# Fitting an antibody to a YdhG-like domain

How does an antibody grip a surface made largely of amides and charges, groups that water already satisfies? That is the problem posed by this mostly helical site on a bacterial YdhG-like domain-containing protein. Burying such groups costs energy unless the binder offers partners in the right places.

Target sequence: MSESTSFDVLVDKYISQFPSDVQVKLQSLRQIISNSAPNAVEKISYKMPTYAEHGNLVHFAAYSKHIGFYPGASGIEAFKEELSRYKGAKGSVQFPLDQPLPEELIRRIVEFRVRANVEKSREKKRKK

Starting antibody Fv: VH: QITLKESGPTLVKPTQTLTLTCTFSGFSLSTDRVGVSWIRQPPGKALEWLASIFPVNYKDYNPSLKSRLTVTKDTSKNQVVLTMTNMDPVDTATYYCARNGNRLIKYWGQGTLVTVSS VL: DIQMTQSPSSLSTSVGDRVTITCRASQDILTALAWYQQKPGKAPKLLIYDADSLQSGVASRFSGSGSGTDFTFTISSLQPEDVATYFCQQYWSFPATFGQGTKLEIK

A model of the two together, with the target as the first chain:
């Protein structure tokens, strides 16, 4: 039976399709996110590894030359200056595979998303 | 049934190195993506987290003890090993291994009391 | 490190009474707080996680509340089997840290 570890077999399968050096980087990203969101559930959504705690927090996916990181529009906006060195869009940022992941920045973005979701969830409980 | 069992010496002399082994059943370190932590409790005192090891050999150590600690795993034996150097009488404690997904601990071993004395 | 300050350090009360234990974190930990029960000679048992979520198989008389830095653990009606030491733990930031504990006794 699945327990509170949050590591999903389908995310394992997703990662296993990539070259071994990419897999190492994806597993590191997975661990960073899990450590930064200790209550989050890991699953597959939109065909990507997804982390949810009172709603979706972040997604990631591997591409041929980068990892797509999807903290949503609020996550991108909150860290736009620190993310400006990376290619991105309204809700996403690209981390090149030939560079180290910005681990501390990823941690801070995930923590921001956790706080936003927890605060939104607590506001709903107060209105009930 | 998930169980964790600590094994190793119960009496250690000052300056010696402590080596403790945690053996798991009911889950697999190679296929179940979980973390393992070592935590100690001196008699009558608070629990103190020592070290954790995670699936990709990612390790975290309590900063105050980092120079004395090493945690490793052997997935073929379903074991995790803690080594703590330069033991002192203040290190007398019950040592637990535990399984955690992130930093939340649900499954604890029974614990082993390690006494550090001349 | 995030310091966890727990109070009271000990508490003596009667069967059926409401028990309240508090825990304060030195930094904001959102809701990443757990409560454990530990009986003498035994490993801790997880009761509450995420500040207010009851662990499976735990009696409903146990509850938790709070967020940020101030947290409360409650036993609604004390039972004889609840004699134990209770700990809070933050799991927001490494290293994970624990409260000193509250020893609960029956008068």
């Amino acid at each position: 039976m699945s327990e509170s570890t949050s590591f999903d077999v389908l995310v394992d399968k997703y990662i296993s399709q990539f070259p071994s050096d990419v897999q190492v980087k994806l597993q590191s990203l997975r661990q960073i996110i899990s450590n930064s969101a200790p209550n989050a559930v890991e699953k597959i959504s939109y065909k990507m590894p997804t982390y949810a705690e009172h709603g979706n927090l972040v997604h990631f996916a591997a591409y041929s030359k980068h990892i797509g990181f999807y903290p949503g529009a609020s996550g991108i906006e909150a860290f736009k200056e620190e993310l400006s060195r990376y290619k991105g869009a309204k809700g996403s940022v690209q981390f090149p595979l030939d560079q180290p992941l910005p681990e501390e920045l990823i941690r801070r973005i995930v923590e921001f998303r956790v706080r936003a979701n927890v605060e939104k969830s607590r506001e709903k409980k107060r209105k009930k | 049934q998930i169980t964790l069992k600590e094994s190793g010496p119960t009496l250690v002399k000052p300056t010696q190195t402590l080596t403790l082994t945690c053996t798991f059943s009911g889950f697999s370190l190679s296929t179940d993506r979980v973390g393992v932590s070592w935590i100690r409790q001196p008699p009558g005192k608070a629990l103190e987290w020592l070290a954790s090891i995670f699936p990709v050999n990612y390790k975290d150590y309590n900063p105050s003890l980092k120079s004395r600690l090493t945690v490793t795993k052997d997935t073929s034996k379903n074991q995790v090993v803690l080594t703590m150097t330069n033991m002192d009488p203040v290190d007398t404690a019950t040592y637990y291994c535990a399984r955690n997904g992130n930093r939340l601990i649900k499954y604890w071993g029974q614990g082993t009391l390690v006494t550090v004395s001349s | 490190d995030i310091q966890m300050t727990q109070s009271p350090s000990s508490l003596s009360t009667s069967v059926g009474d409401r028990v309240t234990i508090t825990c304060r974190a030195s930094q904001d930990i959102l809701t990443a707080l757990a409560w454990y029960q530990q009986k003498p000679g035994k490993a801790p048992k997880l009761l509450i996680y995420d500040a207010d979520s009851l662990q499976s198989g735990v009696a409903s008389r146990f509850s938790g509340s709070g967020s940020g830095t101030d947290f409360t653990f409650t036993i609604s009606s004390l039972q004889p089997e609840d004699v134990a030491t209770y700990f809070c733990q933050q799991y927001w930031s490494f290293p994970a840290t624990f409260g000193q504990g509250t020893k609960l006794e029956i008068k």

Every structure and binding verdict here is computed, not measured. H: and L: mark the antibody's heavy and light chains, and residues without a prefix belong to the target. Numbering is sequential along each chain. Each step is made from, and compared with, the best design so far.

## Step 1

Would swapping H: glycine 101 to proline and L: aspartate 28 to glycine help or hurt the interaction?

Prediction: Hurt, badly.

H:Gly101 in CDR-H3 grazes Thr5, while L:Asp28 in CDR-L1 forms a salt bridge with Arg115. The variant cannot be placed reliably on the target. Proline may distort the loop and glycine removes a charge partner, but their effects cannot be separated. The starting design stays.

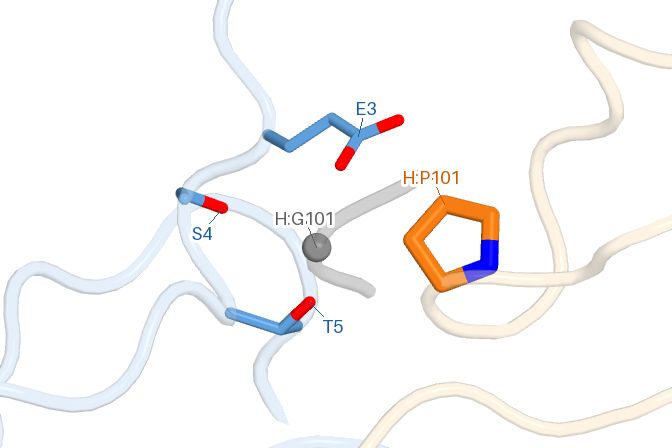
H: glycine 101 to proline near Glu3, Ser4 and Thr5, with the old residue gray, the new one orange and target residues blue. Dashes in these pictures mark polar contacts in a single prediction; the text counts only contacts that most of the models share.

## Step 2

Is swapping H: arginine 99 to lysine and H: arginine 103 to alanine favourable or unfavourable for binding?

Prediction: Strongly unfavourable.

In CDR-H3, H:Arg99 pairs with Glu3, and H:Arg103 lies against Asn35 and hydrogen bonds to its backbone. Lysine keeps the charge with less reach, while alanine offers no side-chain donor. Either could explain why no dependable complex emerges. Both swaps are dropped.

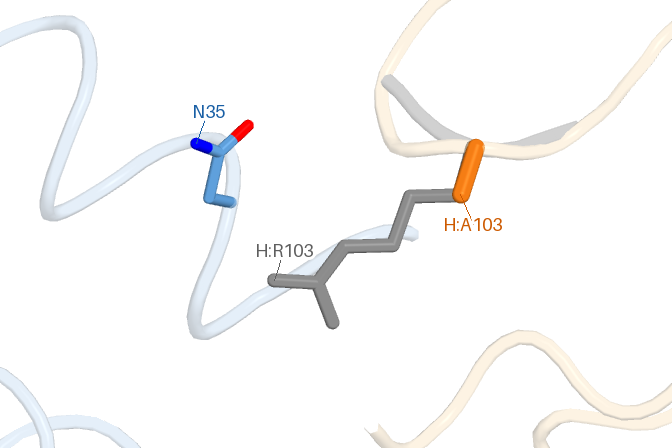
H: arginine 103 to alanine beside Asn35, with the variant overlaid on the earlier pose.

## Step 3

Does swapping H: asparagine 102 to isoleucine improve complementarity at the interface?

Prediction: No, binding worsens greatly.

H:Asn102 in CDR-H3 rests against Ser34. With isoleucine, the antibody's placement becomes uncertain. A branched hydrocarbon probably suits this polar spot less well than a compact amide, and asparagine stays.

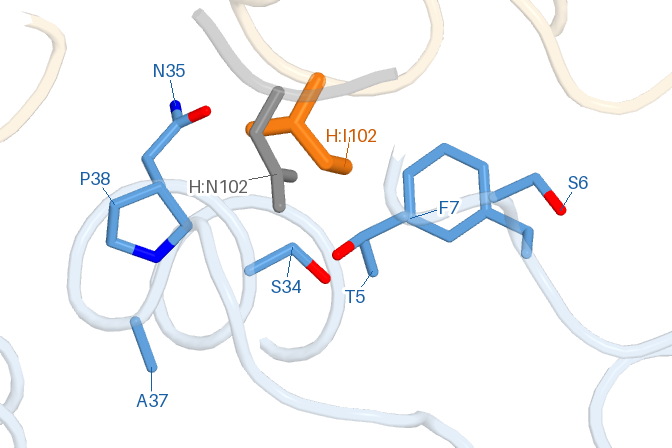
H: asparagine 102 to isoleucine among target residues including Phe7, Ser34, Asn35 and Pro38.

## Step 4

True or false: swapping H: tyrosine 58 to threonine strengthens binding?

Prediction: False; binding gets weaker.

H:Tyr58 in CDR-H2 leans on Gln31, and the threonine variant has no trustworthy bound arrangement. Threonine retains a hydroxyl but is probably too short to cover the same surface. Tyrosine is retained.

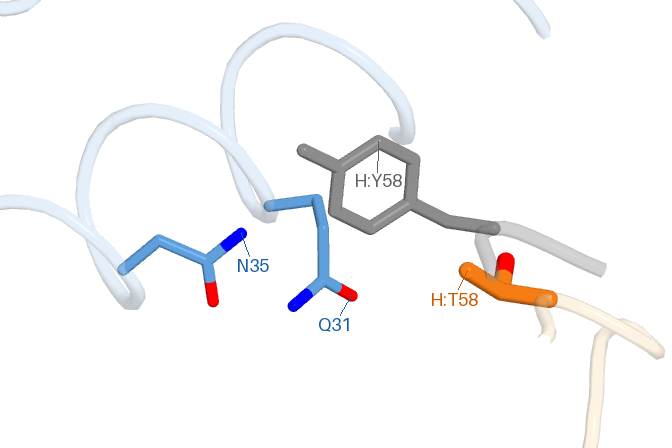
H: tyrosine 58 to threonine near Gln31 and Asn35.

## Step 5

Would swapping H: proline 55 to glycine and H: tyrosine 58 to phenylalanine help or hurt?

Prediction: Hurt, by a wide margin.

These CDR-H2 residues meet Phe7 and Gln31 respectively, and the variant's contacts cannot be assigned with confidence. Glycine may loosen a loop that proline stiffens, while phenylalanine keeps the ring but loses its hydroxyl. Neither can be blamed alone, and neither is kept.

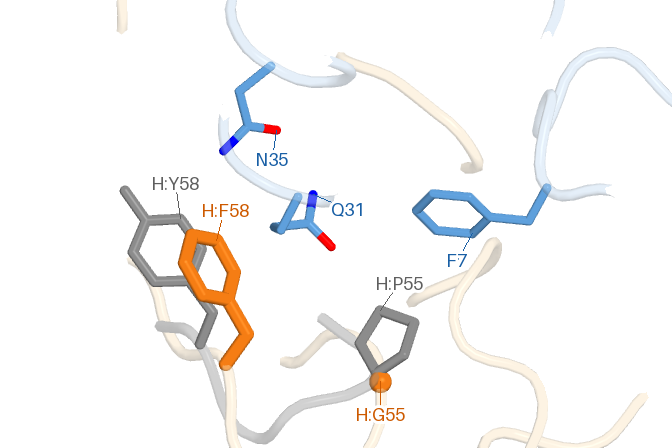
H: proline 55 to glycine and H: tyrosine 58 to phenylalanine, overlaid on the earlier pose near Phe7, Gln31 and Asn35.

## Step 6

Is swapping L: serine 93 to aspartate and L: phenylalanine 94 to tyrosine favourable or unfavourable?

Prediction: Very unfavourable.

In CDR-L3, L:Ser93 has no lasting target contact and L:Phe94 only brushes Asn35. Even so, the variant finds no convincing position on the target. These sparse contacts do not explain so large a loss. The starting design remains in place.

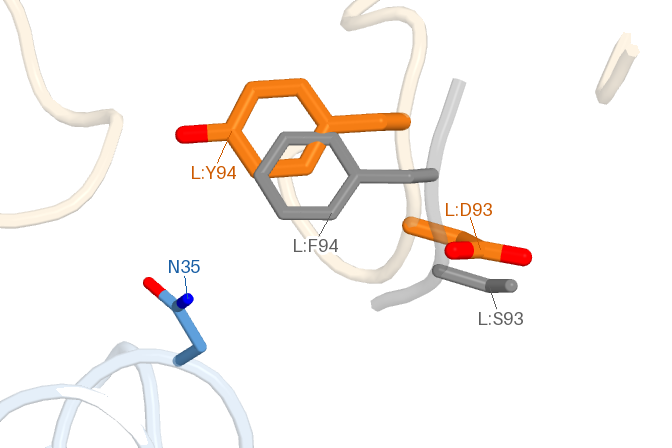
L: serine 93 to aspartate and L: phenylalanine 94 to tyrosine, shown with Asn35.

## Step 7

Does swapping H: glycine 101 to arginine improve complementarity with the target?

Prediction: Yes, binding improves.

Where glycine only skims Thr5, H:Arg101 forms a salt bridge with Asp8 and a hydrogen bond to the Glu3 backbone. Its own backbone bonds to Gln31. The antibody shifts, bringing H:Arg33 against Arg30 and breaking the hydrogen bond between framework residue L:Ser67 and Arg122.

A long, positive side chain plausibly lets CDR-H3 engage the target's acidic N-terminal stretch. This becomes the best design so far.

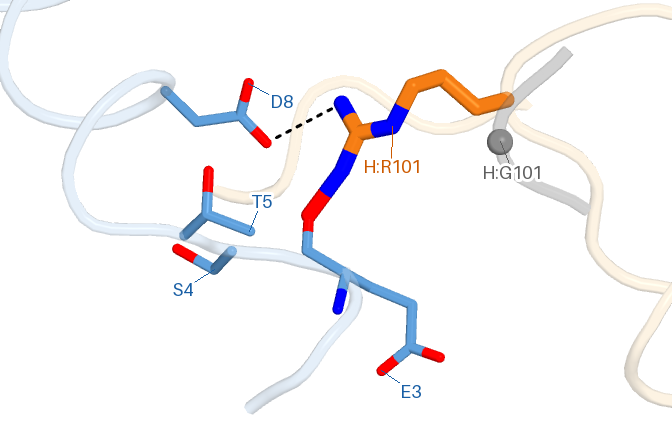
H: glycine 101 to arginine near Glu3, Ser4, Thr5 and Asp8.

## Step 8

True or false: swapping H: aspartate 32 to glutamate and L: leucine 30 to tyrosine strengthens binding?

Prediction: False; binding gets much weaker.

H:Asp32 in CDR-H1 makes no persistent contact, whereas L:Leu30 in CDR-L1 nestles against Val114 and Arg115. The variant's binding mode is unresolved. Tyrosine may crowd a space that fits leucine, though glutamate could contribute. Both swaps are discarded.

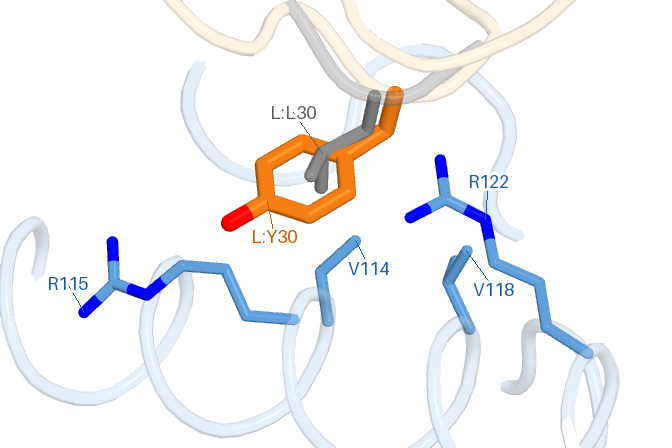
L: leucine 30 to tyrosine near Val114, Arg115, Val118 and Arg122.

## Step 9

Would swapping H: aspartate 32 to threonine help or hurt the interaction?

Prediction: Help.

Neither side chain touches the target consistently, so direct contacts do not explain the gain. Removing a negative charge from CDR-H1 might ease its approach to the target's acidic residues, or threonine might favour a useful loop shape. H:Thr32 is carried forward alongside H:Arg101.

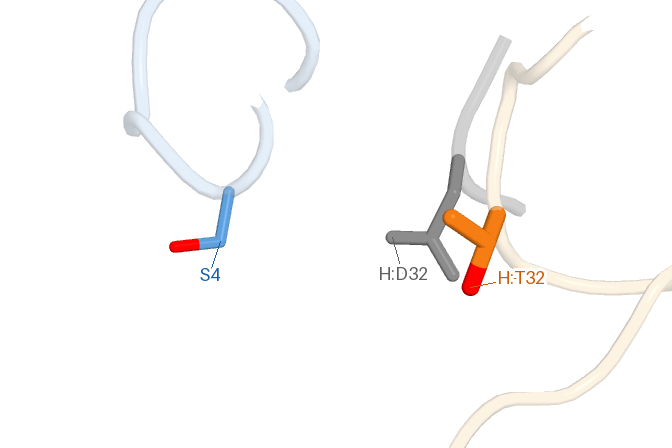
H: aspartate 32 to threonine, shown with Ser4.

## Step 10

Is swapping H: aspartate 60 to asparagine and H: leucine 104 to isoleucine favourable or unfavourable?

Prediction: Favourable.

H:Asn60 in CDR-H2 grazes Asn35, just as aspartate does. In CDR-H3, H:Ile104 lightly touches Pro38 and Asn39, where leucine has no regular contact. Elsewhere, H:Arg103 settles against Pro38 and L:Ser67 regains its hydrogen bond to Arg122.

The altered branching may seat CDR-H3 better, or the lost charge may matter. The credit belongs to the pair, and both join the best design so far.

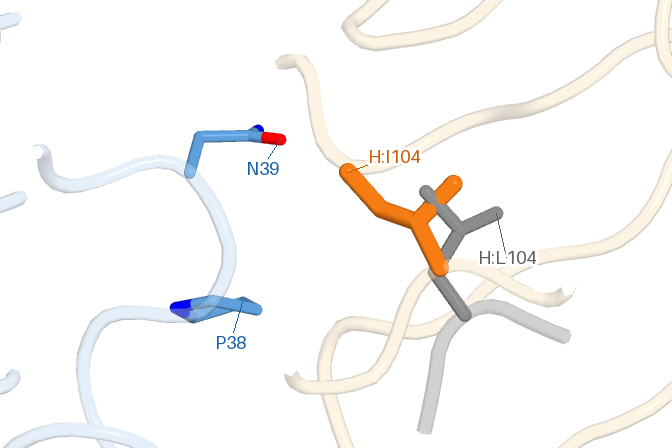
H: leucine 104 to isoleucine near Pro38 and Asn39.

## Step 11

Does swapping H: proline 55 to serine and H: valine 56 to isoleucine improve the fit?

Prediction: No, binding worsens sharply.

In CDR-H2, H:Pro55 now just brushes Gln31, and serine loses even that. H:Val56 rests on Gln27 and Gln31, but isoleucine keeps only Gln27. H:Arg33 trades its hydrogen bonds to those glutamines for a salt bridge with Asp8, a bond to Ser34 and contact with Glu42. H:Asn102 loses its bond to the Pro38 backbone.

The new contacts apparently fail to compensate for those lost. Neither swap is kept.

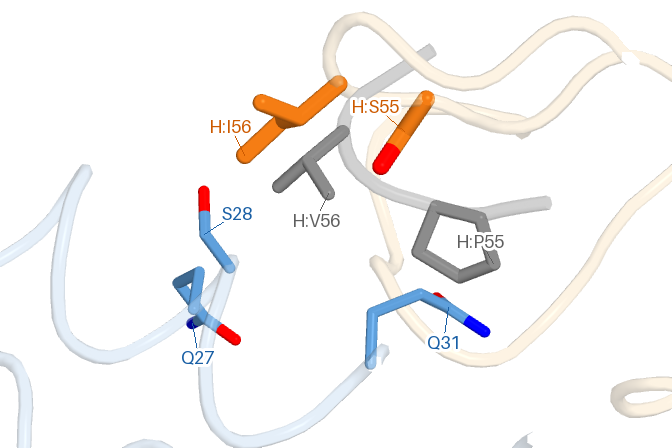
H: proline 55 to serine and H: valine 56 to isoleucine near Gln27, Ser28 and Gln31.

## Step 12

True or false: swapping H: valine 56 to asparagine strengthens binding?

Prediction: False; binding is far weaker.

Valine's packing against Gln27 and Gln31 gives way to a hydrogen bond with the Gln27 backbone, and the antibody moves. H:Arg33 gains a salt bridge with Asp12 but loses its Arg30 packing and Gln31 bond. L:Ser67 presses against Arg122, while H:Asn102 loses its bond to the Ser34 backbone.

A new hydrogen bond seems poor payment for disturbing the surrounding fit. Valine stays.

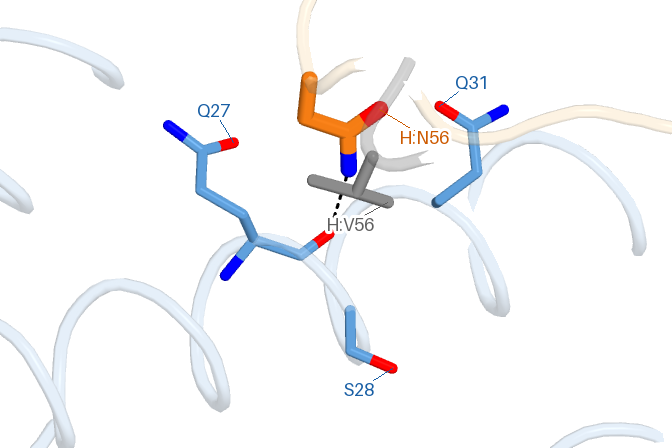
H: valine 56 to asparagine beside Gln27, Ser28 and Gln31.

## Step 13

Would swapping H: arginine 33 to glutamate help or hurt?

Prediction: Hurt, severely.

H:Arg33 in CDR-H1 hydrogen bonds to Gln27 and Gln31 and lies against Arg30 despite their like charges. Glutamate would remove that repulsion, yet it yields no reliable complex. It is shorter, lacks arginine's donors and may be repelled by Asp8, Asp12 and Glu42. The swap is dropped.

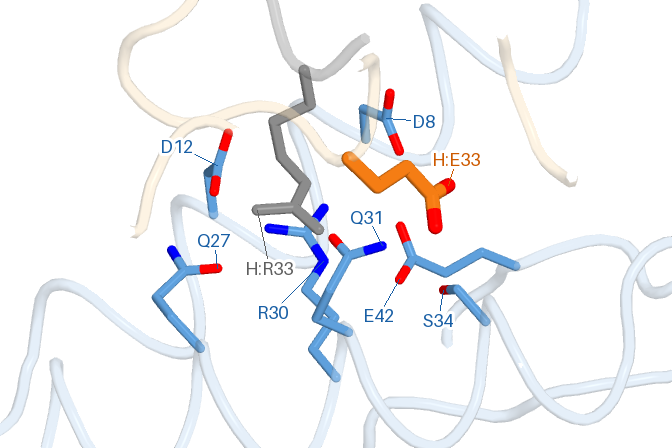
H: arginine 33 to glutamate, overlaid on the earlier pose near Asp8, Asp12, Gln27, Arg30, Gln31 and Glu42.

## Step 14

Is swapping H: tyrosine 58 to histidine and L: leucine 30 to tyrosine favourable or unfavourable?

Prediction: Highly unfavourable.

H:Tyr58 now covers Gln31 and Asn35, and L:Leu30 sits against Val114 and Arg115. How the variant would dock is unclear. Histidine offers a smaller, more polar ring, and tyrosine may again be too bulky in CDR-L1, but neither swap is tested alone. Both are set aside.

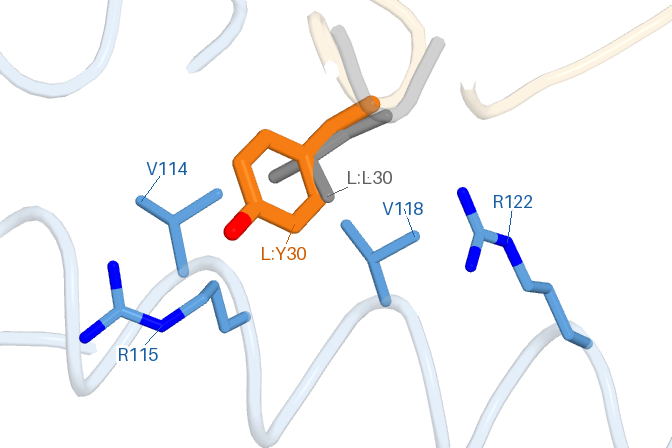
L: leucine 30 to tyrosine, shown with Val114, Arg115, Val118 and Arg122.

## Step 15

Does swapping H: arginine 33 to threonine improve complementarity?

Prediction: No, binding worsens.

Arginine's bonds to Gln27 and Gln31 give way to glancing contacts with Asp8, Gln31, Ser34 and Glu42. H:Thr32 now touches and bonds to Gln27, and H:Arg101 picks up a salt bridge with Asp8 again. However, H:Asn102 loses its Ser34 backbone bond and H:Arg103 leaves Pro38.

With neutral threonine costly and acidic glutamate more so, arginine's reach and donors appear to outweigh any repulsion from Arg30. Arginine stays.

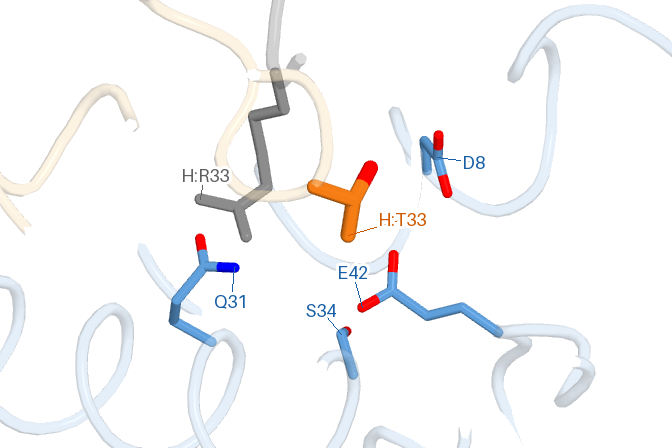
H: arginine 33 to threonine near Asp8, Gln31, Ser34 and Glu42, with the earlier antibody overlaid on the new pose.

## Which design ranks highest?

The design from step 10 is best overall. It carries H:Thr32, H:Asn60, H:Arg101 and H:Ile104, with the light chain unchanged. It is predicted to bind far better than the start, and its interface is modelled with confidence.

Final sequence: VH: QITLKESGPTLVKPTQTLTLTCTFSGFSLSTTRVGVSWIRQPPGKALEWLASIFPVNYKNYNPSLKSRLTVTKDTSKNQVVLTMTNMDPVDTATYYCARNRNRIIKYWGQGTLVTVSS VL: DIQMTQSPSSLSTSVGDRVTITCRASQDILTALAWYQQKPGKAPKLLIYDADSLQSGVASRFSGSGSGTDFTFTISSLQPEDVATYFCQQYWSFPATFGQGTKLEIK

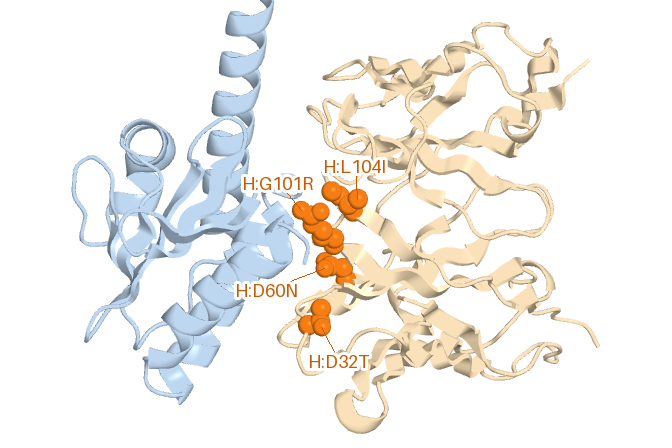
The final complex, with the target pale blue, the antibody pale orange and side chains that differ from the start as orange spheres.

## What does this target want from a binder?

Along the helix from Gln27 to Asn35, the predictions favour a long hydrogen-bond donor at H:Arg33, a small hydrophobic side chain at H:Val56 and a large ring at H:Tyr58. H:Phe54, never varied, also lies against Gln31.

In CDR-H3, they favour a compact amide at H:Asn102, which bonds to the backbone of Ser34, Ala37 and Pro38, flanked by long donors. H:Arg103 engages Asn35 and Pro38, while H:Arg101 bonds to Ser4 in the final model, so its value may extend beyond any one salt bridge. At the margins, neutral H:Thr32 is favoured, as is H:Asn60 together with H:Ile104.

The light chain supplies an acid, L:Asp28, for Arg115 and an aliphatic side chain, L:Leu30, for Val114 and Arg115, though both are varied only alongside other swaps. Untested contacts include L:Tyr91 and L:Trp92 around Pro38, L:Asp50 at Asn39 and L:Ser67 at Arg122.

The predictions argue against shortening H:Arg33 or H:Tyr58, making H:Asn102 hydrophobic, trading the packing of H:Val56 for a hydrogen bond, and reversing a charge to suit one target neighbour while ignoring the rest.